# Reshaping a minibinder against a VapC family toxin

The target was a VapC family toxin from a type II toxin-antitoxin system of Arcobacteraceae, possibly one domain of the full protein. Its binding site was mostly helical, a hydrophobic patch bordered by charged side chains.

Target sequence: MIYLDTNILVYAFCKNVDDEIQKQKAQEILKESIISKQLVLSEISLYEFAFICKKLEEELEVINDNIDFLSRYIKNKKIYSEVLQFIKKEKSYKQSFDSYHIVFANSFKCNKLVTFDKGFKNFIKSSKTNIEIIQ

Starting minibinder, 77 residues: MTEKEREMKEERLNFLISILREIIDPRKGKVIKEYDEEVAREVWEAFKKVYRRMGKTLPENFEEFVINFRDVVEERQ

Modelled complex:
């Protein structure tokens, strides 16, 4: 299974993005994950996706269609205690749901977590799931 | 529908069709043997929803869509 960070979803689906090369890479990894049936998402991923798409001024009907499409890949699991344990042990500063994404990917034994965010470098040693930071 | 809305819907359609192009052979009008037809059906449902909102028509069933997939690809060039 492959867990995609929210920024992959944003670049793949949103028109108002600032890097066409990252858009192409995001589309390729998302497409491969869908075709191979390995894509895993969390509800937090979709909440972040919806927020960011609105901030980018994407058209609401298109945002909602993308949410509906991506919803079929959501998996649910109670991980709040594992997330809190991760936060308590992790010394690195965290500004987003990075701890949640790492623990979620681990809880489903994902082969990798894919992101554009270089901030995930701080968690490579503490993550059981392979973190693939792409450029 | 505004021009901005049309452009965003076209961008979404372009991505969805790029998925279908990898799993449907337009020359043979068939899903490629190595791929799961269910993936093609799921992407087709998403494509169909957006396409119809743009006032365009598609075949009612997936099998007819796959047979005529070459026409859909050519229309979008």
């Amino acid at each position: 299974m492959i867990y995609l960070d929210t920024n992959i979803l944003v670049y793949a689906f949103c028109k108002n993005v600032d890097d066409e090369i990252q858009k192409q890479k995001a589309q390729e990894i998302l497409k491969e994950s869908i075709i191979s049936k390995q894509l895993v998402l969390s509800e937090i991923s979709l909440y972040e996706f919806a927020f960011i798409c609105k901030k980018l001024e994407e058209e609401l009907e298109v945002i909602n269609d993308n949410i509906d499409f991506l919803s079929r890949y959501i998996k649910n699991k109670k991980i709040y205690s594992e997330v809190l344990q991760f936060i308590k042990k992790e010394k690195s500063y965290k500004q987003s749901f990075d701890s949640y994404h790492i623990v979620f990917a681990n809880s489903f034994k994902c082969n990798k977590l894919v992101t554009f965010d270089k901030g995930f470098k701080n968690f490579i040693k503490s993550s059981k799931t392979n973190i693939e930071i792409i450029q | 529908m505004t021009e901005k809305e049309r452009e965003m819907k076209e961008e979404r359609l372009n991505f969805l069709i790029s998925i279908l192009r990898e799993i449907i052979d337009p020359r043979k009008g068939k899903v490629i043997k190595e791929y799961d037809e269910e993936v093609a059906r799921e992407v087709w449902e998403a494509f169909k929803k957006v396409y119809r909102r743009m006032g365009k028509t598609l075949p009612e069933n997936f099998e007819e869509f796959v047979i005529n997939f070459r026409d859909v690809v050519e229309e979008r060039q």

The binder's second helix laid F15, L16, I19 and I23 across the patch, which included target F13, L30, I35 and F69. Its third helix brought K49 and R53 to an acidic edge formed by target E61, D65 and D68.

All structures and outcomes here reflect how a prediction model saw the interface, and none was measured in a laboratory. Each candidate was made from, and compared with, the best design so far, called the template.

## D36→E + K49→R

With D36→E + K49→R, predicted affinity decreased. Binder D36 had formed a salt bridge with target K37, and binder K49 with target D65 and D68. The glutamate found no lasting partner, and the arginine only grazed the aspartates. Both charges were conserved, so side-chain geometry probably mattered.

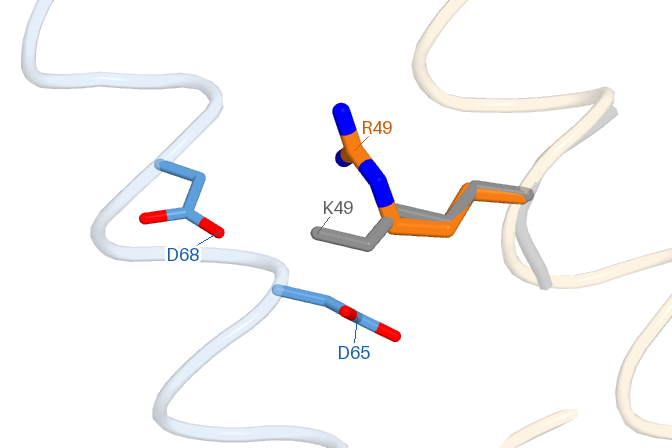
Binder K49→R beside target D65 and D68, with the old side chain gray, the new one orange and target residues blue. In every panel, a dashed line is a polar contact in that particular model; some don't hold up in repeat predictions, and the text doesn't count them.

## R21→L + R53→E

The candidate carrying R21→L + R53→E ranked far lower, and it could not be placed reliably on the target. Binder R21 had made no steady contact, whereas R53 had paired with target E61 and D65. Repulsion from those acids was plausible, though the leucine could also have disturbed the binder itself.

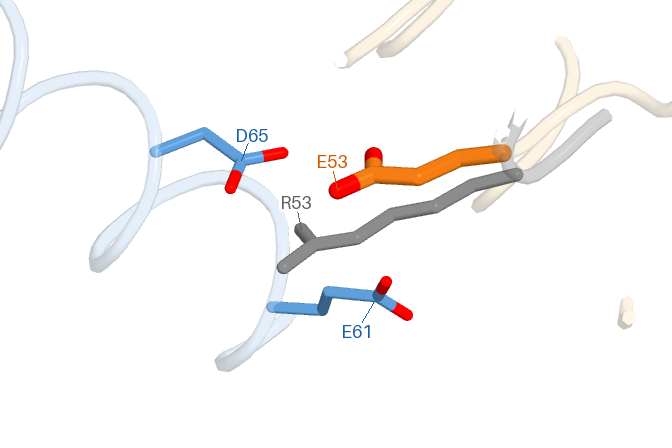
Binder R53→E with target E61 and D65.

## K49→E + R53→E

Together, K49→E + R53→E were expected to reduce affinity. Both binder positions lost their salt bridges, and the new E53 sat near the like charges of target E61 and D65. The milder loss here hinted that R21→L had contributed to the previous result.

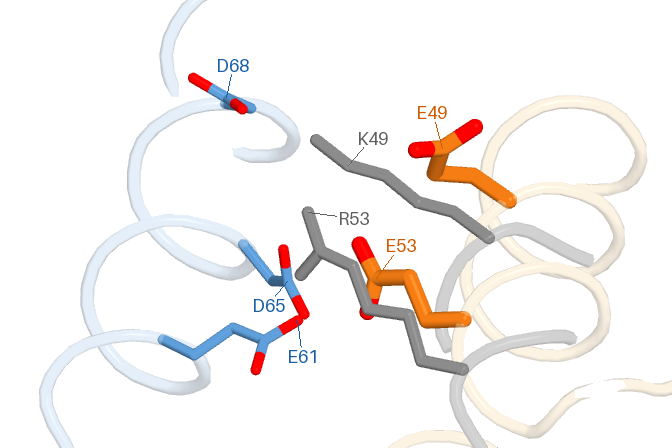
Binder K49→E and R53→E with target E61, D65 and D68.

## E5→D + F15→D

The modelled interaction got much weaker with E5→D + F15→D, leaving the binding arrangement uncertain. Binder E5 had rested against target E59, and binder F15 against target F13, Q27 and L30. Putting a carboxylate in place of a ring on that largely nonpolar surface seemed the likelier cause.

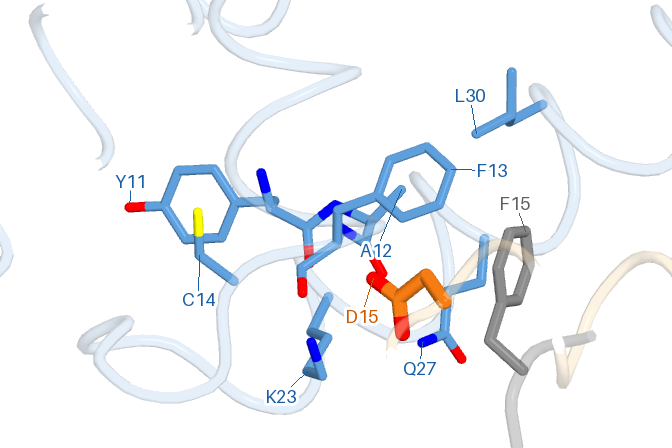
Binder F15→D, overlaid on the template's pose, among target residues including F13, Q27 and L30.

## I19→E + E42→S

I19→E + E42→S was predicted to be very harmful, and no dependable pose emerged. Binder I19 had lain against target K31 and I35, where a glutamate might pay heavily for shedding water despite the nearby lysine. Binder E42 had touched target R72, so its replacement may have added to the loss.

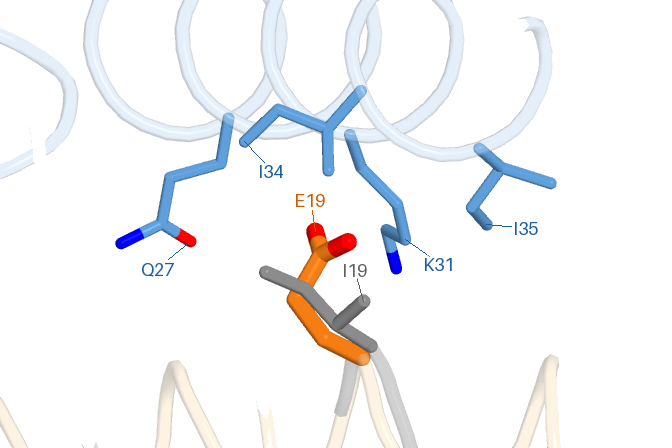
Binder I19→E, overlaid on the template's pose, with target Q27, K31, I34 and I35.

## E7→K + D36→M

The pair E7→K + D36→M ranked lower. Binder position 7 drew away from target K15, perhaps because both were now positive. The methionine could not keep the salt bridge to target K37 and only brushed target I35.

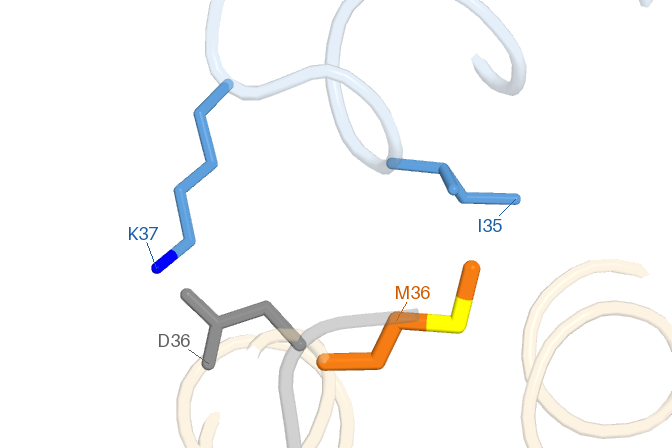
Binder D36→M with target I35 and K37.

## E22→L + Y35→F

Predicted affinity decreased sharply with E22→L + Y35→F, and the binder's placement became unreliable. Binder E22, although close to the acidic target E28, had bridged to target K31, which leucine cannot do. Binder Y35, which had leaned on target I35, lost its hydroxyl at the same time, so the cause remained open.

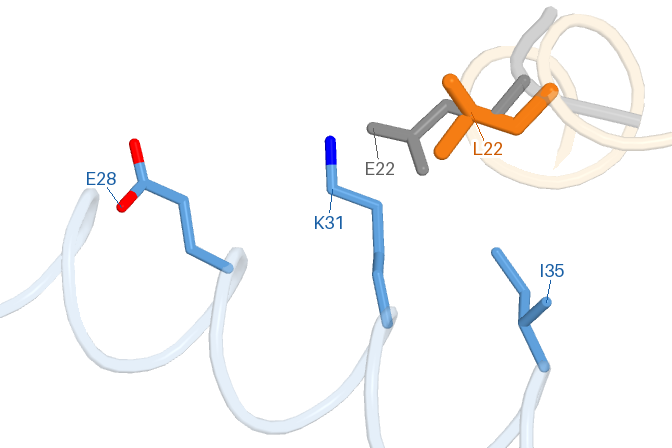
Binder E22→L with target E28, K31 and I35.

## E11→P + R12→L

The candidate with E11→P + R12→L ranked higher and became the template. Binder position 11 traded a salt bridge with target K23 for contacts with target F13 and K15 and a backbone hydrogen bond to target Q27. The leucine gave up arginine's hydrogen bonds to target D65 and N66 but reached the target's F13 and F69 rings.

Binder F15 also gained contact with target I34 and F69. Better hydrophobic coverage was a likely explanation, and proline may have suited the start of the second helix.

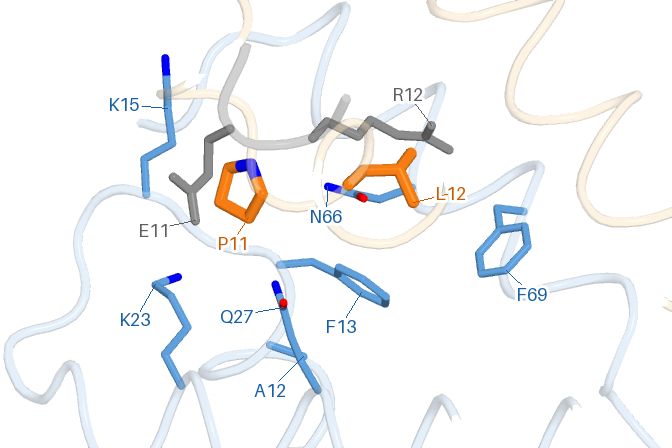
Binder E11→P and R12→L with target residues including F13, K15, Q27 and F69.

## E10→H + Y35→E + E42→H

With E10→H + Y35→E + E42→H, the modelled interaction got stronger, and all three were carried forward. The two original glutamates had scarcely reached the target. Now H10, in a binder loop, lay against target V62 and hydrogen-bonded to target D65. Binder H42 nestled among target F69, R72 and Y73, hydrogen-bonding to the tyrosine.

Binder position 35 exchanged its contact with target I35 for a backbone hydrogen bond to target K37. No single substitution could be credited.

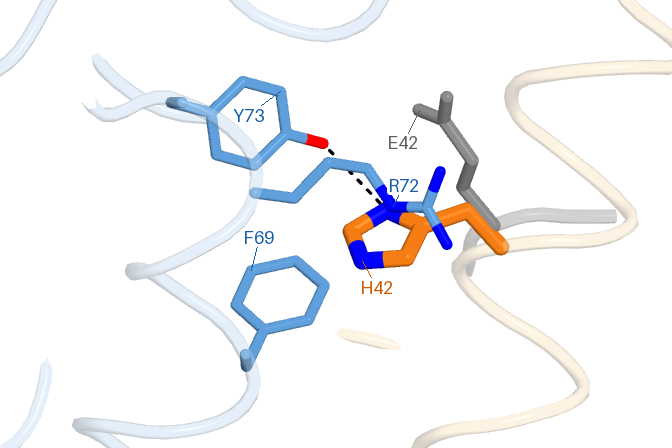
Binder E42→H with target F69, R72 and Y73.

## M8→Q + V50→R

M8→Q + V50→R was expected to reduce affinity greatly. Binder position 8 kept its backbone hydrogen bond to target K15, and the arginine added a salt bridge and a hydrogen bond to target D65. However, binder K49 lost its bridge to that same aspartate, and binder D36 its bridge to target K37. The arginine may have disrupted an already favorable arrangement.

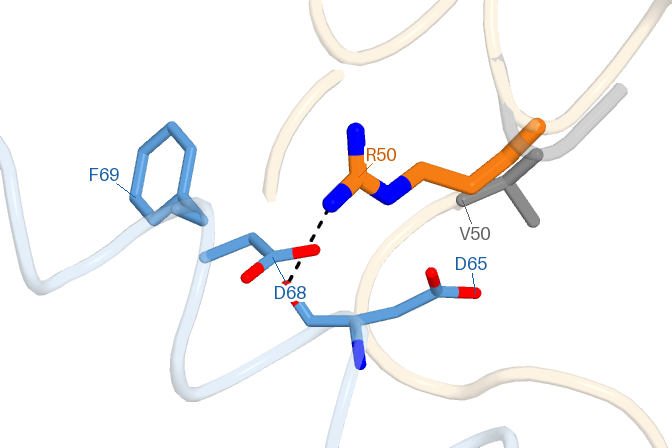
Binder V50→R with target D65, D68 and F69.

## L16→V + W44→Y

Predicted affinity increased with L16→V + W44→Y, making this the new template. The valine still touched target F69, while binder position 44 had no steady target contact before or after. Elsewhere, binder P11 and V43 met target F13 and F69, respectively, and binder S18 hydrogen-bonded to target K31. The substituted residues' own contacts did not explain the gain, though the helices may have settled differently.

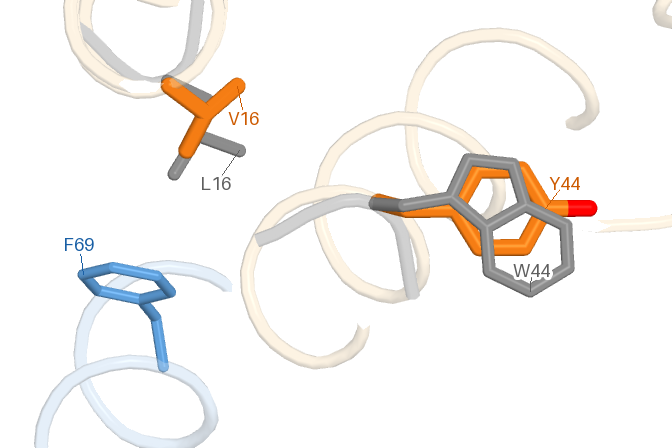
Binder L16→V and W44→Y, shown with target F69.

## H10→E + H42→E

The double reversion H10→E + H42→E ranked far lower. Binder position 10 let go of target V62 and D65, and position 42 lost its hydrogen bonds to target Y73 and the backbone of target F69. This supported the value of the histidines as a pair, without separating them.

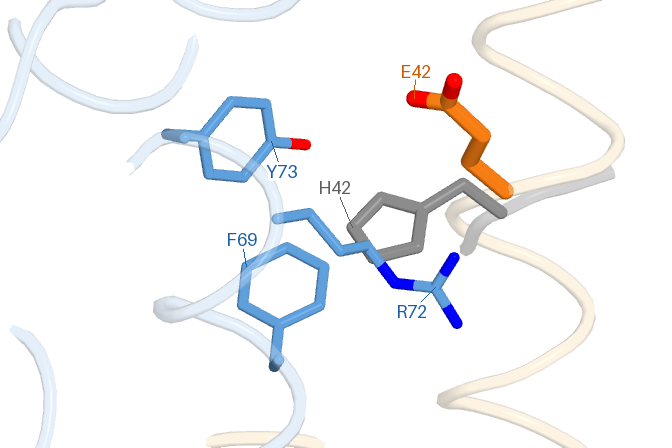
Binder H42→E with target F69, R72 and Y73.

## K9→Q + L12→I

The modelled interaction got weaker with K9→Q + L12→I. Binder position 9 was marginal to the interface either way. The isoleucine stayed on target F13 and F69, but both it and binder V50 lost contact with target D65. Branching nearer the backbone may have fitted less well.

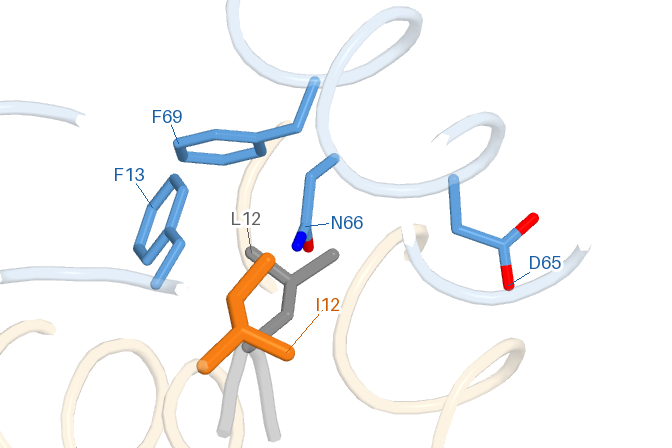
Binder L12→I with target F13, D65, N66 and F69.

## H10→Y + A46→G

Combining H10→Y + A46→G was predicted to be strongly harmful. The tyrosine kept none of histidine's hold on target V62 and D65. Glycine removed the methyl group that had met target F69 and may also have loosened the third helix. Binder P11 came away from target F13 and K15 as well.

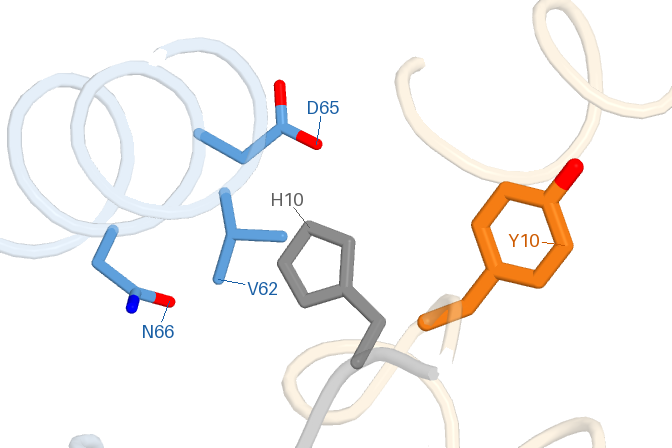
Binder H10→Y with target V62, D65 and N66.

## H42→E + R53→E

For H42→E + R53→E, predicted affinity decreased. Binder E42 only skimmed target R72 and Y73, while binder E53 faced target E61 and D65 with like charge in place of salt bridges. Either change could have accounted for the loss.

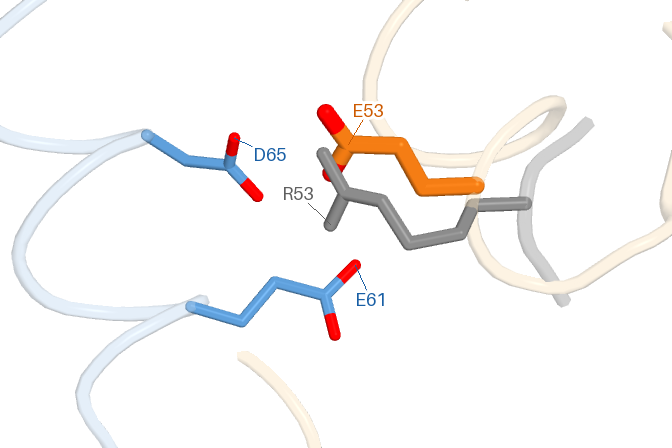
Binder R53→E beside target E61 and D65.

## E7→D + F15→G + E35→N

The candidate bearing E7→D + F15→G + E35→N ranked lower. Binder D7 kept the salt bridge to target K23 but approached the acidic target E20, and binder N35 preserved the backbone bond to target K37. Glycine erased the ring's contacts with target F13, Q27, L30, K31, I34 and F69, which was probably the main cost.

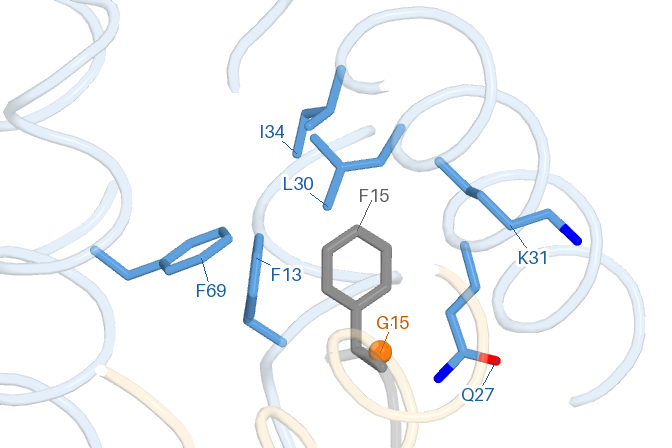
Binder F15→G with target F13, Q27, L30, K31, I34 and F69.

## The resulting design and what the predictions favored

The best design combined E10→H + E11→P + R12→L + L16→V + Y35→E + E42→H + W44→Y. It ranked far higher than the starting design, and its interface was predicted with confidence.

Final sequence: MTEKEREMKHPLLNFVISILREIIDPRKGKVIKEEDEEVARHVYEAFKKVYRRMGKTLPENFEEFVINFRDVVEERQ

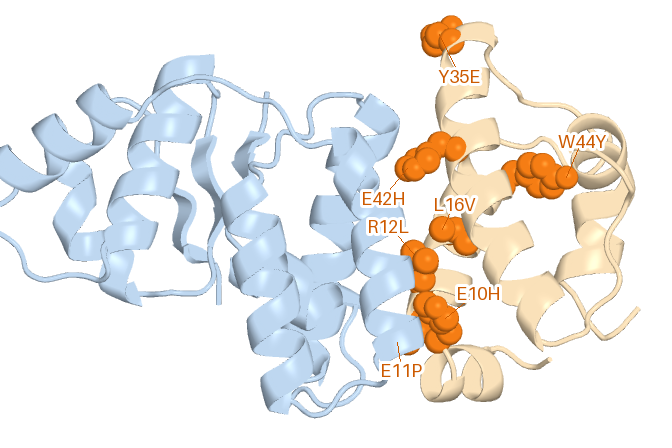
The final complex, with the target pale blue, the binder pale orange and side chains that differ from the start as orange spheres.

Because substitutions always came in groups, the preferences at single positions were inferred. The predictions favored a nonpolar face on the binder's second helix, with aromatic F15 surrounded by P11, L12, V16, I19 and I23, covering target F13, L30, I34, I35 and F69. The binder's small V43 and A46 completed the packing around target F69. Histidines at binder positions 10 and 42 supplied both close contact and hydrogen bonds.

Around the rim, the predictions favored complementary charges: binder K49 and R53 against the acidic edge, and binder E22 and D36 against target K31 and K37, respectively. They disfavored candidates with acids at binder positions 10, 15, 19, 42, 49 or 53, glycine at 15 or 46, or arginine at 50. Even conservative substitutions at binder positions 12, 36 and 49 appeared in lower-ranked candidates, suggesting that side-chain shape mattered alongside charge and hydrophobicity.